The site on this target, the tRNA-2-methylthio-N(6)-dimethylallyladenosine synthase of Bacillota, poses a problem of mixed chemistry. Aromatic and aliphatic side chains share its strands with charged ones, and the surrounding loops offer more charges and exposed backbone. A binder has to cover the greasy surfaces while finding partners for the polar groups it takes away from water. All the structures and binding outcomes described here are computed predictions, and none has been measured.

Target sequence: MAIVRKDGVKAWVTVMYGCNNFCSYCIVPYVRGRERSRTMDNILEEVRMLGCQGFKEITLLGQNVNSYGKDIGDGTSFAGLIREVNKVPEIERIRFTTSHPKDLSDELIYAIRDCEKVCEHLHLPFQAGSTRILKMMNRKYTKEDYINLASKIKENIPDITLTTDIIVGFPGETEEDFLDTLDILEKVRFDNAFTFLYSKRTGTPAAKMEQQVPEEVKKDRFQRLLATQNRISKELNDMFLGKVVEVLVEGVSKTNDEILTGRTRGNKVVNFKGDSTLIGQLVNVKIDTVKTWSLEGNVVK

Starting minibinder, 83 residues: MKKERTHEELLEDARKAGDELIKAINEGKGLDRIPSKAQAWDYEFREAATSQEDIQAFNEIKQKVYGALYEKGLIPPNALYAQ

Predicted structure:
Amino acid sequence: MAIVRKDGVKAWVTVMYGCNNFCSYCIVPYVRGRERSRTMDNILEEVRMLGCQGFKEITLLGQNVNSYGKDIGDGTSFAGLIREVNKVPEIERIRFTTSHPKDLSDELIYAIRDCEKVCEHLHLPFQAGSTRILKMMNRKYTKEDYINLASKIKENIPDITLTTDIIVGFPGETEEDFLDTLDILEKVRFDNAFTFLYSKRTGTPAAKMEQQVPEEVKKDRFQRLLATQNRISKELNDMFLGKVVEVLVEGVSKTNDEILTGRTRGNKVVNFKGDSTLIGQLVNVKIDTVKTWSLEGNVVK
Amino acid sequence: MKKERTHEELLEDARKAGDELIKAINEGKGLDRIPSKAQAWDYEFREAATSQEDIQAFNEIKQKVYGALYEKGLIPPNALYAQ
């Protein structure tokens, strides 16, 4: 299986191909709508090979990783895969994406909680806060389902960082629908959100929908959402002030060659002055500066 | 010493990768692997983004790729929003 890697420290491994949406349109005529999981042995062999090459962090990728193994049909599960990857000695950190609220199992939550190498970061797209808009998007959960799931995750893994995806201005979105999106931000308190301003694209189903949201309204809602999320992100990052965090050092900062950059287990960016020999190492950094998108500090013993 | 990409380098890399995916989709080459490549590409650039401007620019490029997949019947309606 082809491995896409970017630097000498972090790599990703695809664990399944397609999802029900992508697999249903593969040009191979007898593979329709079917997710295709790689065998666990094949994945583990690749992870071990990457570890032997010096990679320290592995991200497991799939369109909906939570359904990994269902097509195999022998009890293979993503939680089981995570537990086996956790045993690979050469790997220090494990991440995964993308999760879907409808398929996030208790067993996976427990695997994240219990596996030492599995990072306390979960990317869990909610897309919109309105159940009405979620139905129009063909999502399979309600606003309340999402809030309850987020609460269960935080109860089991108190230090977990949550990140999400949000679409603003989806066709048919009203002010009331948008306020539901702001309400989820306040209730769940994501550490970060990837916010997308809906852009009409000719030929897509969304572009053909009636009730397109005016551009000025989309821009207004986008700015209001950014203001709310940036405040929450800063408040959550403020809690790191004075704390020591473990950072996997990834490289040199793009703006200053004397500054190293890396990430916490929660995937928060940390910048600190240091020697380039630290690249690829786990270091402890005491945080002394907090920003919306990053933390700063000094290496400690 | 590895250096982080500038904003402009990041966007240019994203455009190149997106254009290569669109070309492969339109030519019908390697269609069985395209969804996985598109996801790895999306993951890579989400991790590299450092601002909301970066995110919006990636979304515009991503919409072109997903449009090409939809036109070929490789994804259902609203797949971009069904993740």
């Amino acid at each position: 299986m082809a491995i896409v890697r970017k630097d000498g420290v972090k790599a990703w491994v695809t664990v399944m191909y397609g999802c029900n949406n992508f697999c249903s349109y593969c040009i191979v005529p007898y593979v329709r709508g079917r997710e295709r999981s790689r065998t666990m042995d094949n994945i583990l062999e690749e992870v071990r090979m990457l570890g032997c090459q010096g990679f320290k962090e592995i991200t497991l990728l799939g369109q909906n990783v939570n359904s990994y193994g269902k097509d195999i049909g022998d009890g293979t599960s993503f939680a089981g895969l995570i537990r086996e990857v956790n045993k690979v000695p050469e790997i220090e950190r494990i991440r995964f994406t993308t999760s879907h609220p409808k398929d996030l199992s208790d067993e996976l939550i427990y695997a994240i909680r219990d596996c030492e190498k599995v990072c306390e970061h979960l990317h869990l797209p909610f897309q919109a806060g309105s159940t009405r808009i979620l139905k129009m998007m063909n999502r399979k959960y309600t606003k309340e389902d999402y809030i309850n799931l987020a609460s269960k995750i935080k109860e089991n893994i108190p230090d977990i960082t949550l990140t999400t995806d949000i679409i603003v201005g989806f066709p048919g979105e009203t002010e009331e629908d948008f306020l539901d999106t702001l309400d989820i931000l306040e209730k769940v308190r994501f550490d970060n959100a990837f916010t997308f301003l809906y852009s009409k694209r000719t030929g897509t189903p969304a572009a053909k929908m009636e009730q397109q949201v005016p551009e000025e309204v989309k821009k207004d809602r986008f700015q209001r959402l950014l203001a709310t999320q940036n405040r929450i992100s800063k408040e959550l990052n403020d809690m790191f002030l004075g704390k020591v965090v473990e950072v996997l050092v990834e490289g040199v900062s793009k703006t200053n060659d004397e500054i190293l950059t890396g990430r916490t287990r929660g995937n928060k960016v940390v910048n600190f002055k240091g020697d380039s020999t630290l690249i690829g190492q786990l270091v402890n950094v005491k945080i002394d500066t907090v920003k919306t998108w990053s933390l700063e500090g000094n290496v400690v013993k | 010493m590895k250096k982080e990409r500038t904003h402009e380098e990041l966007l240019e890399d994203a455009r190149k990768a997106g254009d290569e995916l669109i070309k492969a989709i339109n030519e019908g080459k390697g269609l069985d692997r395209i969804p996985s490549k598109a996801q790895a590409w999306d993951y890579e650039f989400r991790e590299a983004a450092t601002s909301q401007e970066d995110i919006q620019a990636f979304n515009e490029i991503k919409q072109k790729v997903y449009g090409a997949l939809y036109e070929k019947g490789l994804i259902p309606p609203n797949a971009l929003y069904a993740q």

In the starting design, binder helix 2 lays Y43 against the target's W12, T59, L61 and T97. On the same helix, R46 forms a salt bridge with target D165, and E47 pairs with target K10 and R263. Helix 3 covers the target's F194 and F196, helix 4 reaches its P205 and Y198, and the binder's N-terminal loop runs alongside target V252. This design is the first running best.

The variant Q56F/N78F is predicted to bind about as well as the start. In helix 3, Q56 gives up a hydrogen bond to the backbone of target L197, and the phenylalanine rests on target F222. In helix 4, N78 only grazes target P205 and A206, whereas F78 meets target S24, Y25 and Y30. The new packing may simply offset the lost polar bond. Neither mutation is kept.

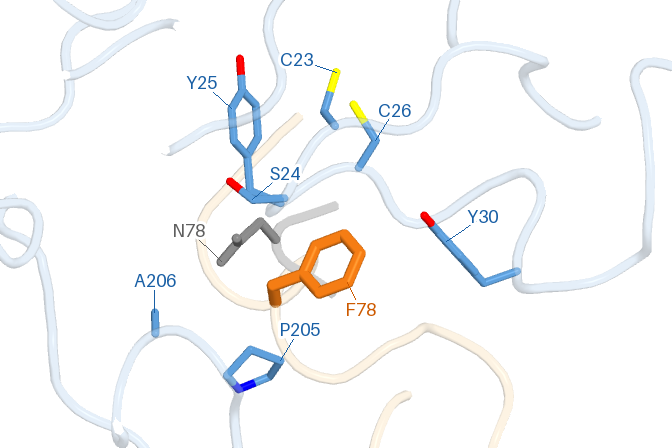
N78F, with the old side chain in gray, the new one in orange and target residues, including S24, Y25, Y30, P205 and A206, in blue. Here and below, any dashes link polar atoms that lie close in one sampled model; only those that persist from model to model count as bonds in the text.

S36M/Y70K leaves predicted binding essentially unchanged. In helix 2, methionine keeps the serine's contact with target Y17 and extends to T14. In helix 3, lysine retains only G203 of the target's G203, T204 and P205 stretch that the tyrosine ring covers. The binder also shifts on the target, which makes the local effects hard to separate, and the start remains the running best.

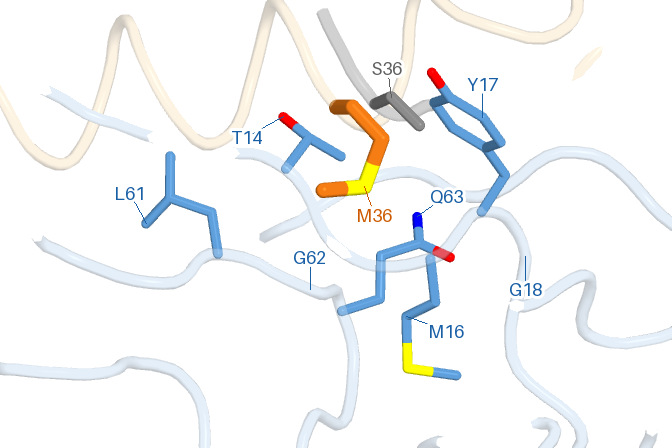
S36M near target T14, M16, Y17 and Q63.

With K3W, the score is about level. The binder's N-terminal loop exchanges a salt bridge to target D257 for tryptophan packing on target V252 and S253. Farther off, binder R46 gains a hydrogen bond to target H123 while other helix 2 contacts lapse. Either a charge or a ring seems acceptable at position 3, and the lysine stays.

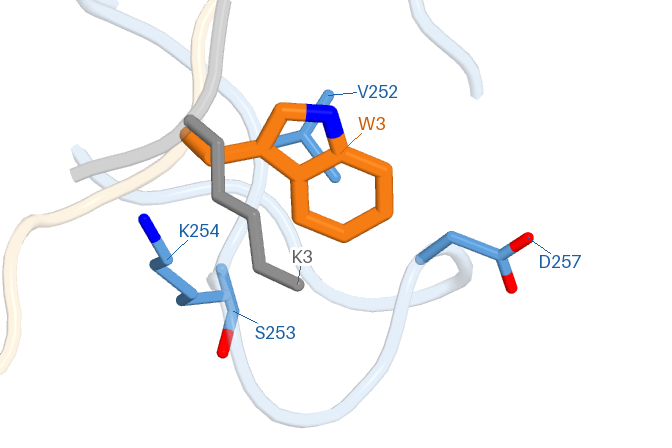
K3W beside target V252, S253, K254 and D257.

Q52M/N78Y is a poorer predicted binder and is set aside. Q52, in helix 3, hydrogen-bonds to the backbone of target A193 and lies against target L226 and W293, while binder N78 makes little contact. Methionine cannot donate that hydrogen bond, which is one possible cost. However, the variant cannot be placed reliably on the target, so its contacts are unknown and either mutation could be responsible.

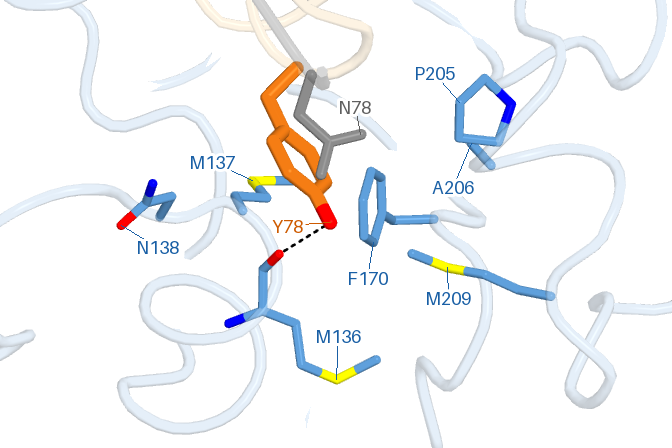
N78Y near target M136, M137, P205 and A206.

The single mutation Y43E is predicted to impair binding. The tyrosine covers the target's W12, T59, L61 and T97 and also hydrogen-bonds to T59. With glutamate, no dependable binding mode emerges. The likely reason is that a shorter, charged side chain leaves this patch poorly filled and is costly to strip of water. Y43 is retained.

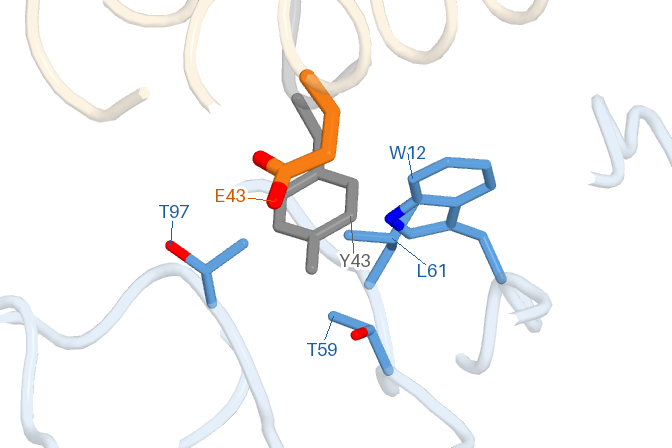
Y43E among target W12, T59, L61 and T97.

L10F/Q56L makes no appreciable difference to predicted binding. Position 10, in helix 1, has no consistent contact with the target as either residue. L56 behaves like the earlier phenylalanine, trading the bond to the backbone of target L197 for contact with F222. Hydrophobic side chains at position 56 thus appear tolerated without an evident advantage, and the running best is unchanged.

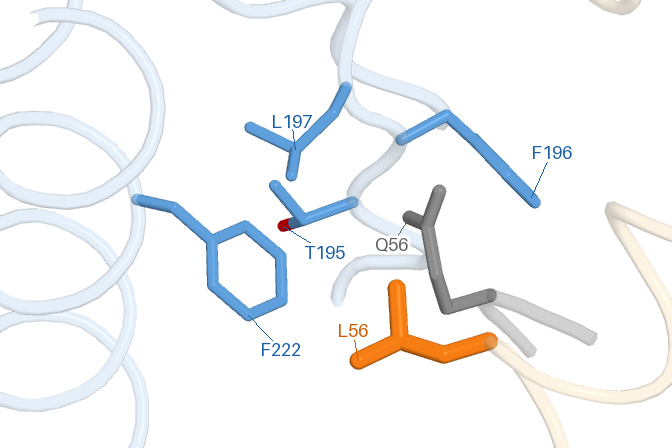
Q56L beside target T195, F196, L197 and F222.

E44P is predicted to bind worse and is dropped. E44 leans on target W12 from within helix 2, and the proline variant has no well-defined position on the target. Proline lacks the backbone NH that a helix needs, so it probably disturbs the segment presenting binder Y43, R46 and E47, besides changing the contact with W12.

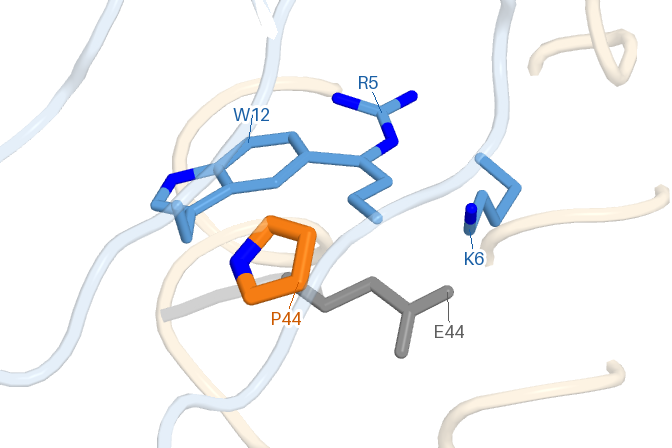
E44P near target R5, K6 and W12.

Y43E/K64E is far inferior by the score and is also dropped. The tyrosine's packing and hydrogen bond are again removed, and again the modelled complex is uncertain. The decline is larger than for Y43E alone, which the contacts do not explain, since K64 in helix 3 has no regular target partner in the starting design.

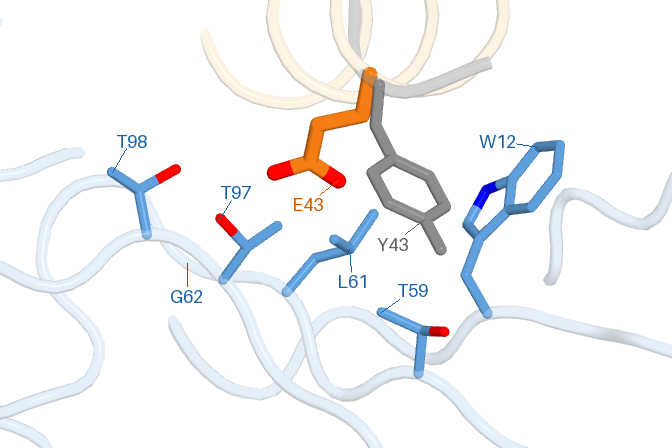
Y43E, with the variant laid onto the earlier design's pose, near target W12, T59, L61 and T97.

E4Q/N59Y is predicted to boost binding greatly and becomes the running best. In the N-terminal loop, E4 only brushes the target around V252 to K254, whereas neutral Q4 settles against K254. In helix 3, position 59 still contacts target F196, now with an aromatic ring that can offer more surface than asparagine. Elsewhere, binder N78 gains a hydrogen bond to the backbone of target M136. Closer loop packing and ring-to-ring contact are both plausible contributors, but neither mutation is tested alone.

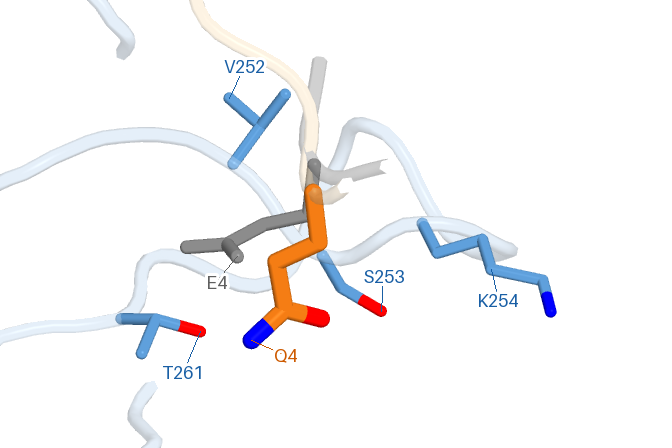
E4Q beside target V252, S253, K254 and T261.

Added to this design, K64E is predicted to improve binding and is carried forward. In this background K64 lies against target R201, placing like charges together. E64 hardly touches that arginine, so relief of repulsion is a more likely explanation than a new salt bridge. Contacts also rearrange elsewhere, with binder T50 and Y81 gaining hydrogen bonds to target K254 and the A206 backbone, respectively. The same mutation deepens the predicted loss alongside Y43E, so its value appears to depend on the rest of the interface.

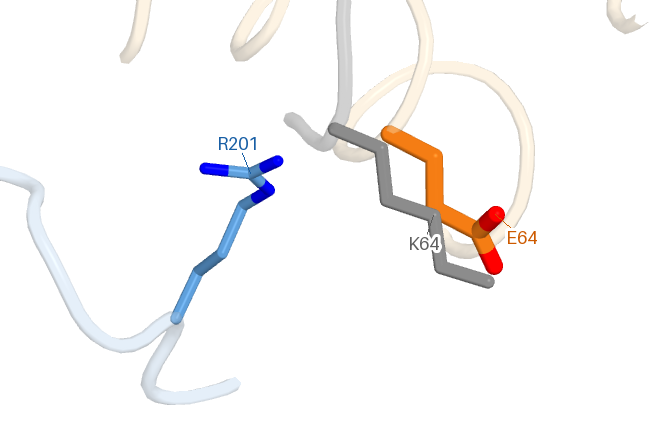
K64E next to target R201.

R46V/P76V is predicted to diminish binding sharply and is not adopted. R46 both pairs with target D165 and rests on target F194, while P76, in a binder loop, has no lasting target contact. The variant yields no trustworthy pose. Valine can supply neither the arginine's charge nor its reach, making that loss the natural suspect, although removing the proline could also loosen the loop before helix 4.

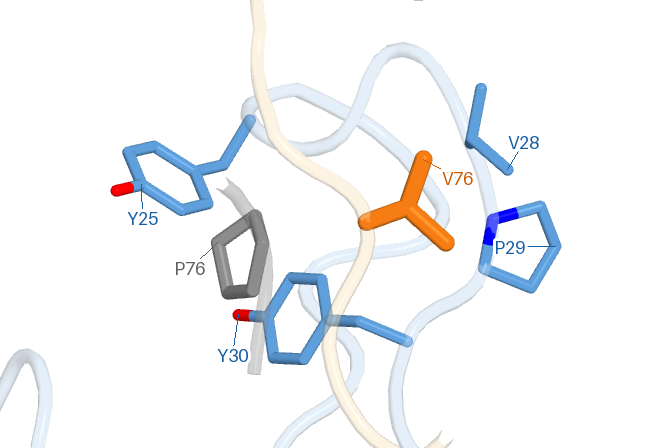
P76V, with the variant laid onto the earlier design's pose, near target Y25, V28, P29 and Y30.

Q52M/I55S is a much poorer predicted binder, so the running best stands. Before the change, Q52 bonds to the backbone of target T195 and touches F222 and L226, and I55 nestles among target F194, F196 and W293. The variant's own contacts cannot be assigned with confidence. A small, polar serine should suit that aromatic cluster badly, but Q52M also appears in an earlier poorer variant, so the blame cannot be divided.

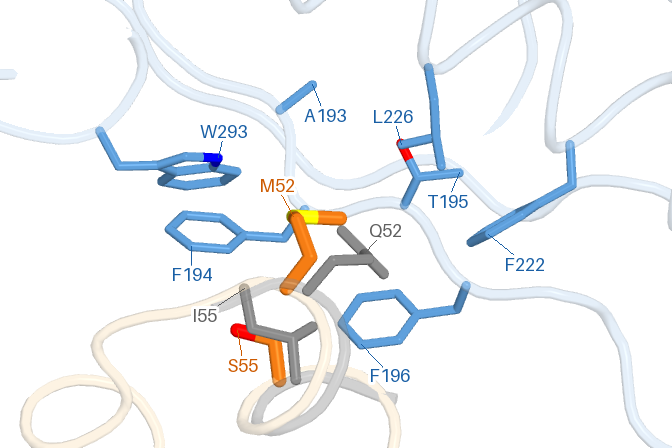
Q52M and I55S near target F194, T195, F196, F222, L226 and W293.

E60Q/P77E is predicted to bind better and becomes the running best. In helix 3, Q60 loses the hydrogen bond that E60 makes to target S199. In helix 4, P77 scarcely reaches target P205, whereas E77 lies along T204 and P205 and hydrogen-bonds to the backbone of A206. Binder Q56 also takes over from Q52 at the target's T195 backbone and F222. The longer reach at position 77 may outweigh the lost bond, though the result belongs to the pair.

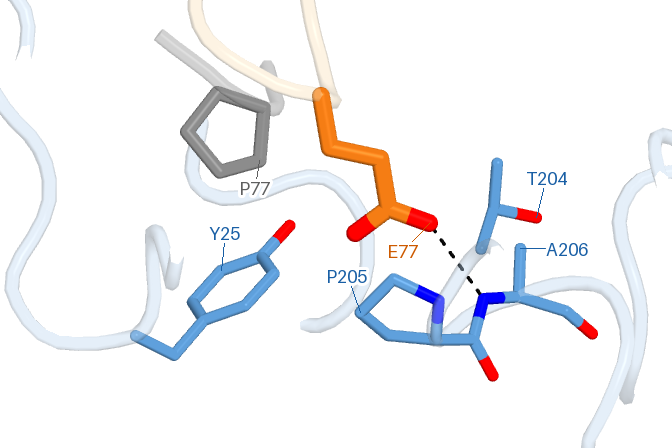
P77E beside target Y25, T204, P205 and A206.

S36A/N78D is predicted to bind much as the running best does and is not kept. A36 packs against target Y17, which S36 by now only skims. D78 contacts target C23 in place of the hydrogen bond from N78 to the backbone of target M137. A small packing gain and a polar loss may cancel.

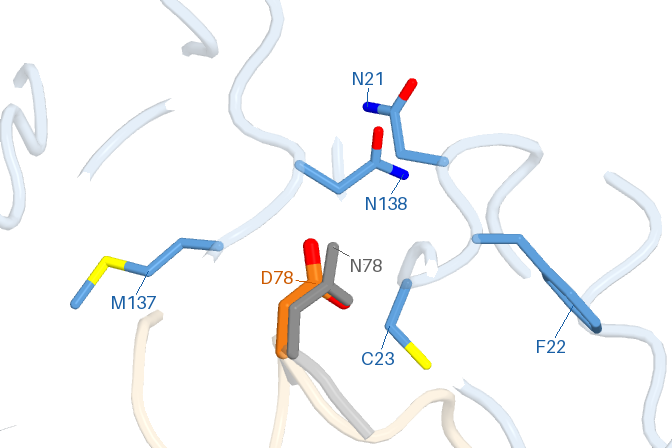
N78D near target F22, C23, M137 and N138.

E47N/Y70L is inferior by the score and is discarded. N47 preserves the hydrogen bonds to target R263 and N267, but as a neutral residue it loses the salt bridge with R263. L70 makes only glancing contact with target T204, on which the tyrosine rests, and binder Y43 loses contact with target W12. The missing charge, the thinner packing or both could account for the result.

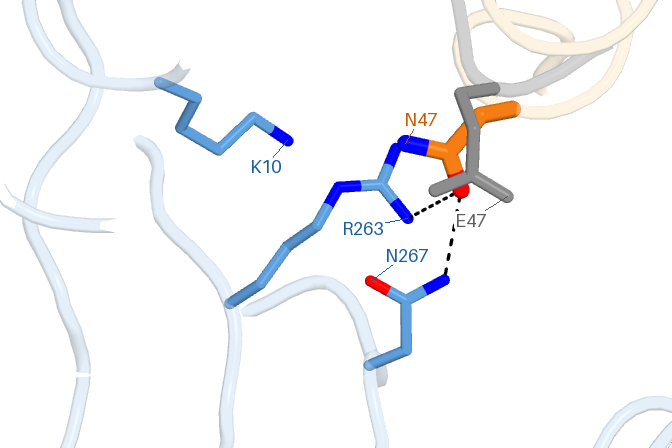
E47N near target K10, R263 and N267.

The best design overall is E4Q/N59Y/E60Q/K64E/P77E. It is predicted to bind far better than the start, and its interface is modelled with confidence.

Final sequence: MKKQRTHEELLEDARKAGDELIKAINEGKGLDRIPSKAQAWDYEFREAATSQEDIQAFYQIKQEVYGALYEKGLIPENALYAQ

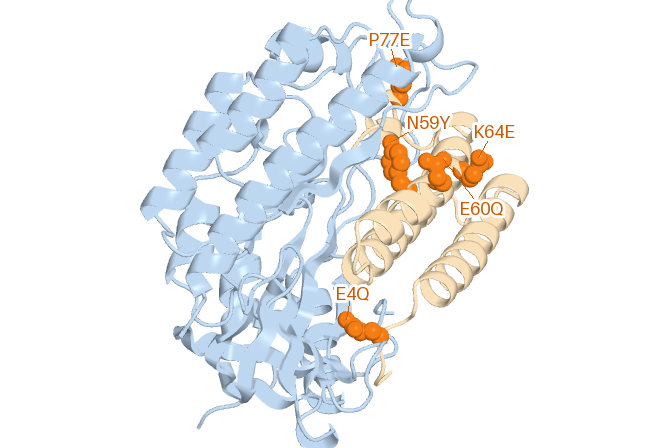
The final complex, with the target in pale blue, the binder in pale orange and the side chains that differ from the start as orange spheres.

The predictions favor an unbroken helix 2 that matches the mixed chemistry of the target's strands. That means tyrosine at binder position 43 for the target's W12, T59, L61 and T97 patch, a long positive side chain at 46 for target D165, and a carboxylate at 47 for target R263. On helix 3, they favor glutamine at 52, a hydrophobic residue at 55 and an aromatic one at 59, facing target L226, F194 and F196, respectively. The case for Y43 rests on a single mutation, while the others are inferred from paired mutations and contacts.

Around that core, the favored design has glutamine at 4 along target K254, glutamate in place of lysine at 64 near target R201, and tyrosine at 70 and glutamate at 77 against the target's T204 to A206 stretch. Binder positions 3, 10, 36 and 56 look tolerant, and added hydrophobic bulk there brings no clear predicted gain in the variants tried. The predictions argue against a negative charge at 43, proline at 44 and, more tentatively, shorter side chains that give up the salt bridges at 46 and 47 or the hydrophobic packing at 55.